# Tuning a minibinder against a Borrelia cytosolic protein

The starting design was a 68-residue minibinder that laid one strand alongside a strand of its target, with two helices adding contacts nearby. The target was a cytosolic protein from Borrelia, possibly just one domain of it.

Target sequence: MKFIEEFLHTLKKDLNHYLFVNKFATTQIYYKSEIPTCTTLELPVVVFALKGLGEVVLRCQSYSFAISLDFLVYTECTEHKPTIGLEIATLIVNFLVVNYSLQSFSIDDSQILEDDDKDTQMVTIIRSTLGIRINSGDLGLLCPKKEKVNG

Starting binder: NLPPGAEPLPAGKIVFFNFDEPLEKVIKEFIKLAKKYGLEVDEKELEGVSEKEFLKIAYRAVKEYRRR

Predicted complex (target, then binder):
Amino acid sequence: MKFIEEFLHTLKKDLNHYLFVNKFATTQIYYKSEIPTCTTLELPVVVFALKGLGEVVLRCQSYSFAISLDFLVYTECTEHKPTIGLEIATLIVNFLVVNYSLQSFSIDDSQILEDDDKDTQMVTIIRSTLGIRINSGDLGLLCPKKEKVNG
Amino acid sequence: NLPPGAEPLPAGKIVFFNFDEPLEKVIKEFIKLAKKYGLEVDEKELEGVSEKEFLKIAYRAVKEYRRR
Repeated sequence: MKFIEEFLHTLKKDLNHYLFVNKFATTQIYYKSEIPTCTTLELPVVVFALKGLGEVVLRCQSYSFAISLDFLVYTECTEHKPTIGLEIATLIVNFLVVNYSLQSFSIDDSQILEDDDKDTQMVTIIRSTLGIRINSGDLGLLCPKKEKVNG
Repeated sequence: NLPPGAEPLPAGKIVFFNFDEPLEKVIKEFIKLAKKYGLEVDEKELEGVSEKEFLKIAYRAVKEYRRR
């Protein structure tokens, strides 16, 4: 699925830049399949994965479908920065709103470790659905332009 | 102090598990990582565990290691 691979690659690159310019320059971003089965990762880190593809709908000259992506934001929370995971998650949602057709999302927090210390490692999970529209692979001769449709 | 030949587990990192892989593979790779860093893990305790039970055991081992 070459389109999906290119889509995810572009999303990773653009999200990395977005976080870089929005004060999270040291946040690493990985697509889940590029990470070994068991490894160490430096915090903060974002891991995202394709969770599913919606039904493909063919209309005139285009294919429409939904892509479901999960973004897992791993952070170290301290008394001074108790909401850093939510801050990064909010930036991710803003990125999706601006650059994609975000149809729905949810944000959950959970703790990775429970400890007597005030520091806590957390995962913040963004579950999202993006609308995708691709013009058909047919030659331009077979796909009328929008201006022709409107007259 | 670390056992001879062990590498220190760097501060500020998490141990990440990719559960898209079968749980048995995830556990096997964790045991390798545990040996690499000198984490104290009872391999018998990991037999037949659920994902949730595995995570509790693994994070406990990492937490105890970091407290030393």

All structures, and all calls on whether a swap helped, hurt or preserved binding, were computed rather than measured.

Binder G12, I14, F16 and N18 made backbone hydrogen bonds with target L43, L41, T39 and T37, respectively. The I14 and F16 side chains covered a hydrophobic patch formed by target I35, L41, L43, V47 and Y74, and binder D20 made a salt bridge with target K32. The first helix rested against target T37 through T40, while the second reached target L113 and D115.

Each mutant was built from, and compared with, the best design so far, called the parent.

## N18R/F19Q

Loop residue N18 touched target K32 and T37, while F19 had no lasting contact. The prediction was that with N18R/F19Q the binder would bind worse. The mutant could not be placed reliably on the target, and neither swap can be blamed individually.

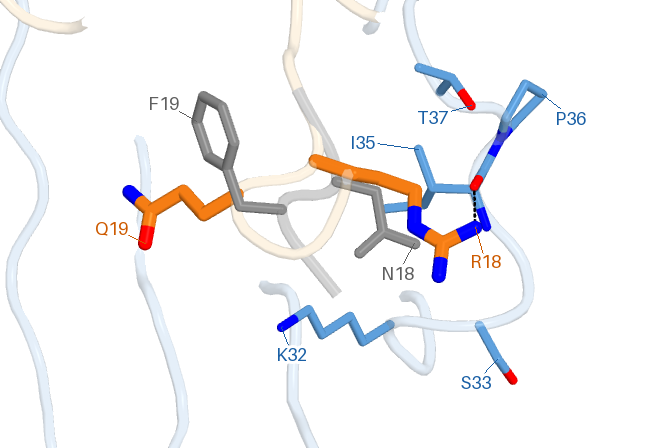
N18R/F19Q near target K32, I35 and T37, with old side chains in gray, new ones in orange and target residues in blue. The close-ups each come from a single predicted structure, whose polar contacts are dashed; some don't hold up in repeat predictions, and the text doesn't count them.

## K13L

On the binder strand, K13 lay against target T40, L41 and E42. Judged against the parent, K13L gave diminished predicted binding. No dependable pose emerged, but leucine may be a poor neighbor for the polar target residues T40 and E42.

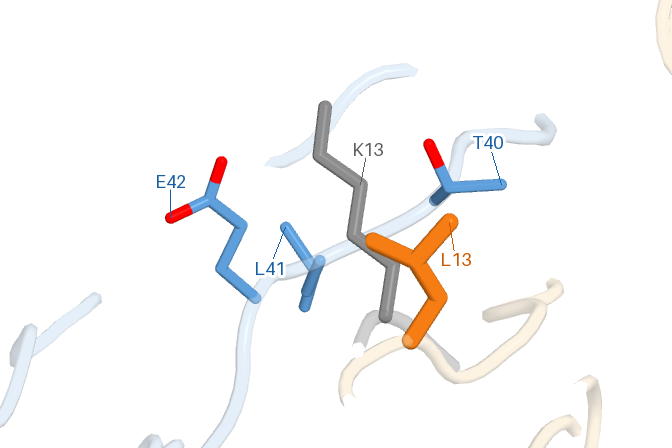
K13L beside target T40, L41 and E42.

## K13N/F16E

This mutant changed the same lysine along with F16, whose ring sat among target I35, L41, V47 and Y74. It was predicted to underperform the parent by a wide margin. Its placement was uncertain. Putting a charge into a hydrophobic patch was the likelier problem, although this pair alone could not establish that.

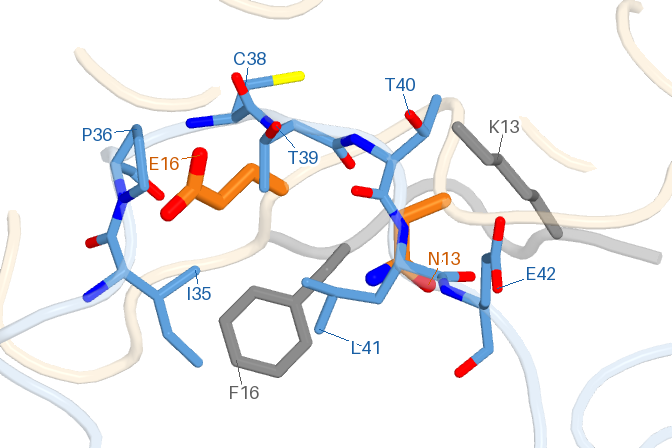
K13N/F16E laid onto the parent's pose, with target I35, T39, L41 and E42.

## E29L

E29, in the first helix, leaned on target T37. With E29L in place, modelled binding was weaker than for the parent. There was no trustworthy pose to inspect, though a polar side chain may suit that threonine better.

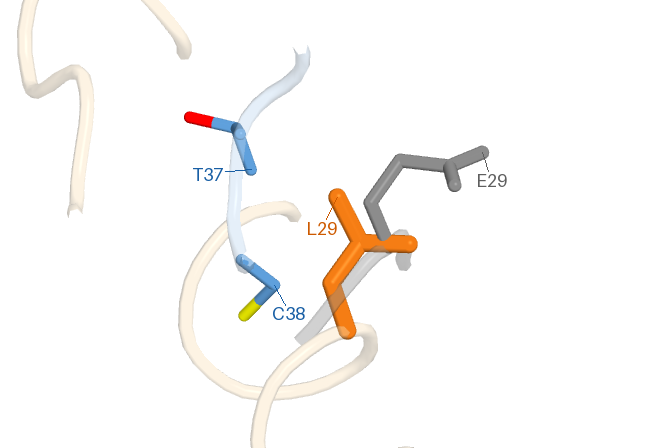
E29L near target T37 and C38.

## I14Y/E29T

Strand residue I14 nestled against target L41, L43 and Y74, and E29 met target T37. The expected effect of I14Y/E29T on affinity was detrimental. The binding geometry was left unresolved. Tyrosine may have been too bulky for the patch, but losing the glutamate could also have mattered.

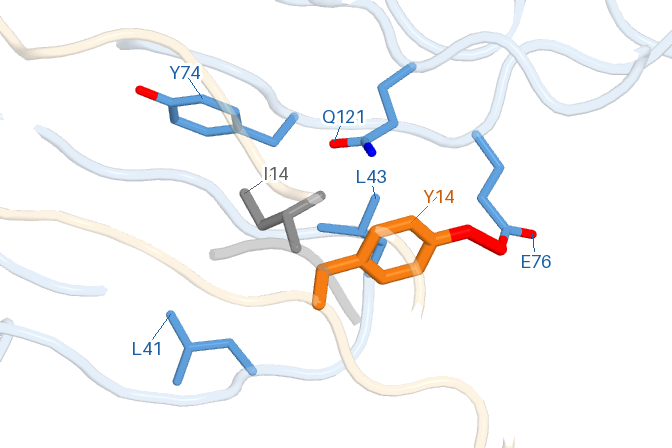
I14Y among target L41, L43, Y74, E76 and Q121.

## L33W/Y59F

L33 in the first helix touched target C38 and T39, and Y59 in the second touched target L113. Computationally, the L33W/Y59F mutant bound comparably to the parent.

W33 met target C38 and T40, F59 moved to target E114, and binder I14 reached target Q121. Meanwhile, binder G12 lost its backbone bond, and F30 and Y37 lost their contacts. Gains and losses may have cancelled out.

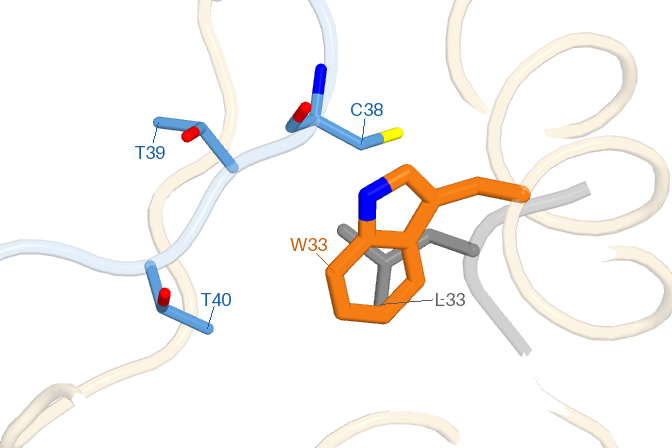
L33W beside target C38, T39 and T40.

## Y59W/R67V

Both swaps fell in the second helix, where Y59 contacted target L113 and R67 grazed target D116. The mutant was predicted to perform like the parent. W59 rested on target E114 and V67 found no regular partner, suggesting that neither original contact was critical. The starting design remained the parent.

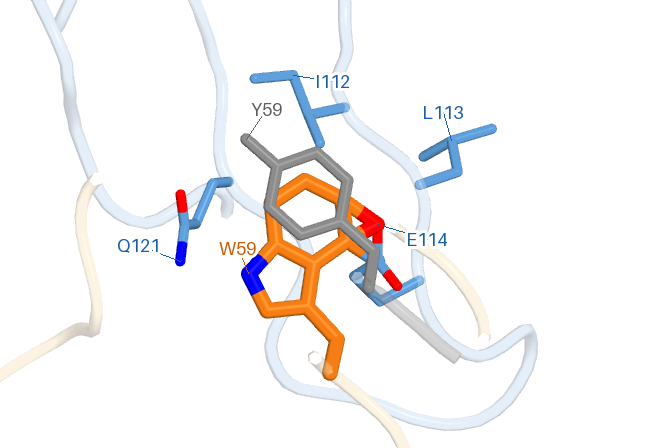
Y59W near target I112, L113, E114 and Q121.

## V15P

V15, in the middle of the binder strand, only brushed target C38, T39 and T40. Compared with the parent, V15P conferred improved predicted binding and was carried forward.

Proline itself made little contact, but binder F16 gained target L43 and binder K25 gained target T37. Binder I14 and N18 let go of target Y74 and K32, respectively. Proline lacks a backbone NH, which was probably tolerable because its neighbors supplied the bonds to the target. The benefit may have come from reseating the strand.

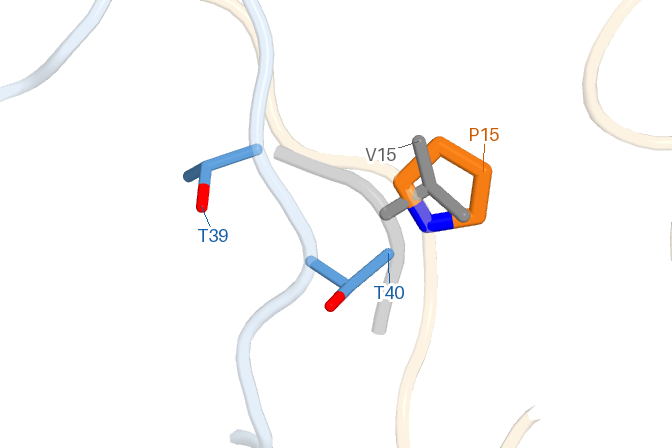
V15P by target T39 and T40, with the old binder laid onto the new pose.

## L55I/Y59R

In the new parent, neither L55 nor Y59 of the second helix touched the target consistently. The L55I/Y59R mutant underperformed that parent in the predictions.

R59 hydrogen-bonded to target Q121, binder K63 reached target D117, and I55 stayed out of contact. The contacts that binder F16 and K25 had just gained disappeared, which may have outweighed the additions.

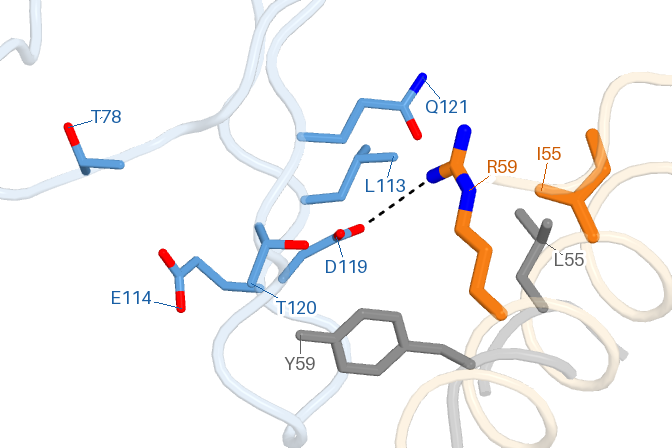
L55I/Y59R with target L113, E114, D119 and Q121.

## K13N/E29G

K13 now lay on target T40 and L41, with E29 still on target T37. With K13N/E29G, computed binding was weaker than for the parent.

N13 contacted target L41 and E42, while G29 merely skimmed target C38. Binder L55 gained target L113, but F16 lost target L43 and F30 lost target C38. Glycine may have loosened the first helix, though its effect was not isolated.

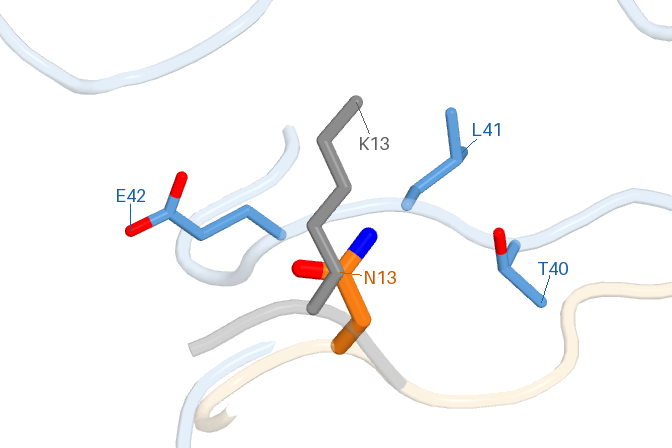
K13N beside target T40, L41 and E42.

## G12R

G12, in the loop before the strand, made only glancing contact with target L41 and E42 in this parent. No effect on affinity was expected from G12R, and it was not kept.

R12 bonded to the backbone of target L43 and formed a salt bridge with target E76, and binder Y37 hydrogen-bonded to target T40. However, binder K13 lost target L41 and F16 lost target L43, so the new polar bonds may only have paid for lost packing.

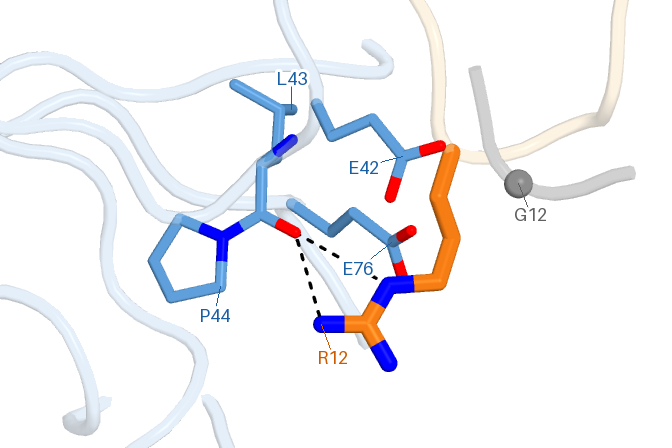
G12R near target E42, L43, P44 and E76.

## F16E

Here the F16 ring contacted target I35, L41, L43 and Y74. Computationally, the F16E mutant bound far less favorably than the parent. It had no well-defined position on the target. This swap alone was enough for a large loss, probably because it replaced a broad nonpolar surface with a carboxylate that is costly to bury.

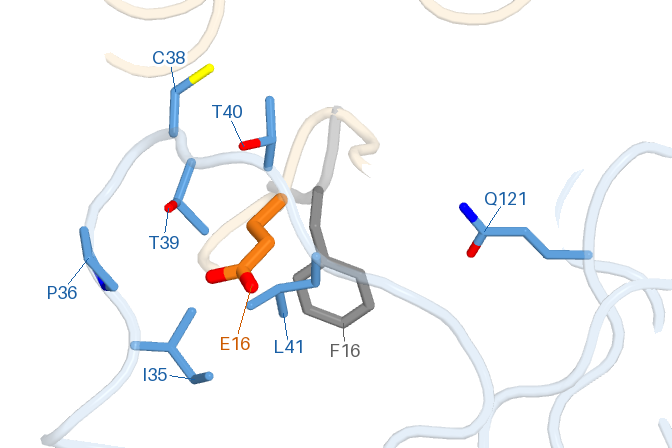
F16E laid onto the parent's pose, with target I35, P36, T39 and L41.

## K13S/P15I

On the strand, K13 rested on target T40 and L41, and P15 lightly touched target T39 and T40. With K13S/P15I made, the binder was predicted to bind better, and it became the parent.

S13 made a backbone hydrogen bond to target Q121, while I15 still only brushed the target. Binder I14 regained target Y74, and F16 and N18 both met target K32. In exchange, F16 left target L43, K25 left target T37, and N18 lost a hydrogen bond to target I35. A small polar residue and a strand-favoring isoleucine may have seated the strand better, but the credit belongs to the pair.

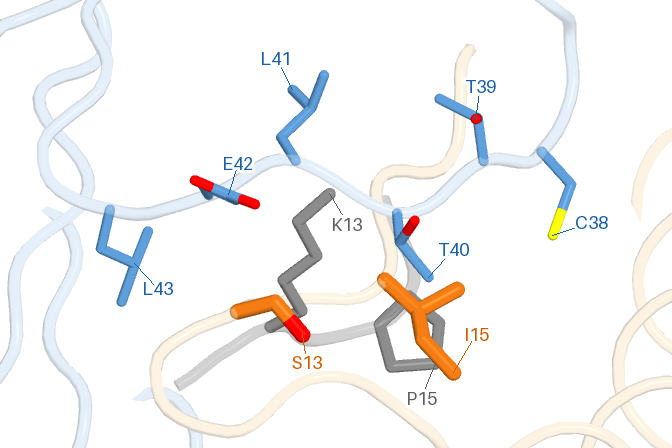
K13S/P15I along target C38 through L43, with the old binder laid onto the new pose.

## D20W

Loop residue D20 held the salt bridge to target K32. Judged against the parent, D20W gave greatly diminished predicted binding.

The tryptophan spread over target K32, V47, F48, A49, D70 and L72, and contacts also appeared elsewhere. Yet the salt bridge was gone, binder G12 and S13 lost their backbone bonds, and I14 lost target Y74. Fitting the large ring at one end of the strand seems to have pried up the other.

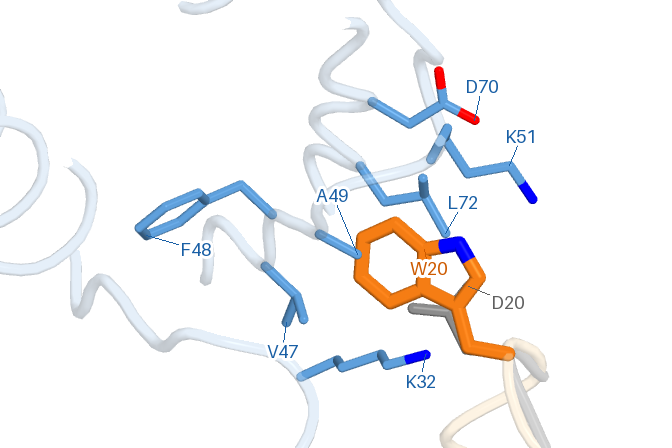
D20W with target K32, V47, F48, D70 and L72, the old binder laid onto the new pose.

## F16A/Y59K

F16 sat against target K32, I35, L41, V47 and Y74, and Y59 against target I112 and L113. The binder bearing F16A/Y59K was predicted to underperform the parent.

A16 kept the backbone bond to target T39, but its side chain reached only target L41. K59 just grazed target L113 and E114. Lost hydrophobic coverage is a likely explanation, and both swaps could have contributed.

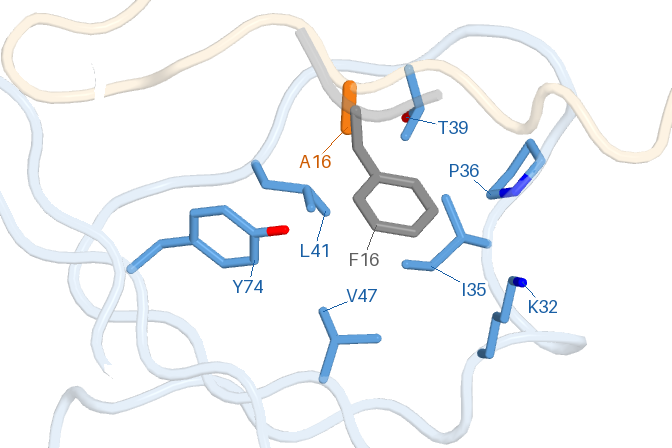
F16A among target K32, I35, L41, V47 and Y74.

## G5N/G12R

Both glycines were in loops, G5 without a persistent contact and G12 bonded to the backbone of target L43. With G5N/G12R in place, modelled binding was stronger than for the parent, and both swaps were kept.

N5 did not engage the target, R12 retained the backbone bond, and binder I14 gained packing against target L41. These contacts explain little. G12R alone had been neutral in an earlier parent, so the gain could reflect G5N, the changed strand or the combination.

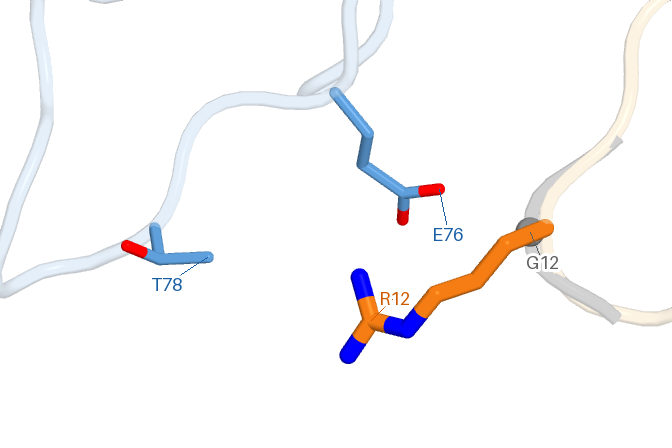
G12R near target E76 and T78.

## F16E/Y59E

F16 still occupied its patch, and Y59 touched target I112. The predicted effect of F16E/Y59E on affinity was strongly detrimental.

E16 kept its backbone bond and formed a salt bridge with target K32, but no longer reached target V47 or Y74. E59 scarcely met target L113. Even with a charge partner, glutamate appeared to be a poor substitute for the ring.

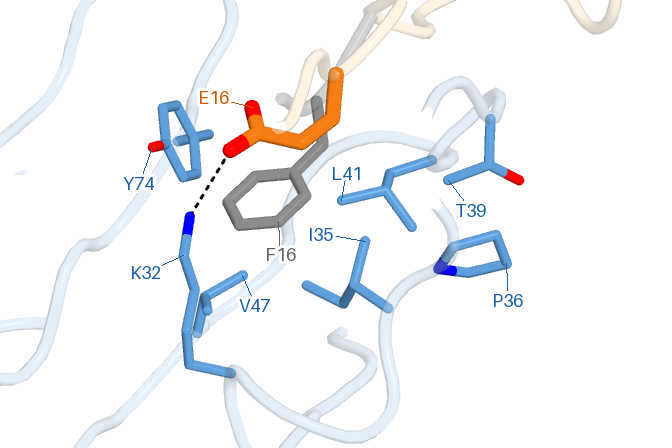
F16E with target K32, I35, L41, V47 and Y74.

## What this target wants from a binder

The best design carried G5N/G12R/K13S/V15I relative to the start. It was predicted to bind far better than the starting design, with a confidently modelled interface.

Final binder: NLPPNAEPLPARSIIFFNFDEPLEKVIKEFIKLAKKYGLEVDEKELEGVSEKEFLKIAYRAVKEYRRR

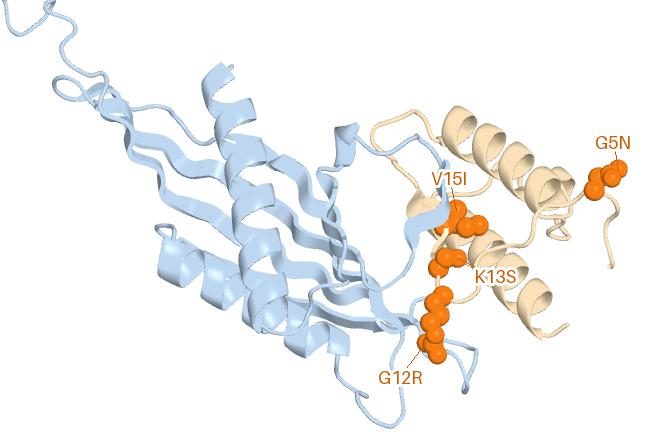
The final complex, with the target in pale blue, the binder in pale orange and side chains that differ from the start as orange spheres.

The predictions favor a binder whose backbone at positions 12, 14, 16 and 18 pairs with target L43, L41, T39 and T37, while I14 and F16 cover the hydrophobic patch around target L41 and Y74. The clearest preferences were for phenylalanine at 16 and for keeping D20 opposite target K32. Serine at 13 with isoleucine at 15 did well as a pair, as did asparagine at 5 with arginine at 12.

In the first helix, the predictions favor keeping E29, since every mutant that replaced it fared worse. In the second, aromatic residues at 59 were tolerated, whereas charged ones appeared only in weaker double mutants. Binder R60, K63 and R67 ended up paired with target D115, D119 and D116, although R67 had been replaceable earlier.

The changes to avoid are a charged or tiny residue at 16, a bulky ring at 20 and leucine at 13 or 29. Extra contacts gave no predicted benefit when they came at the expense of the strand pairing.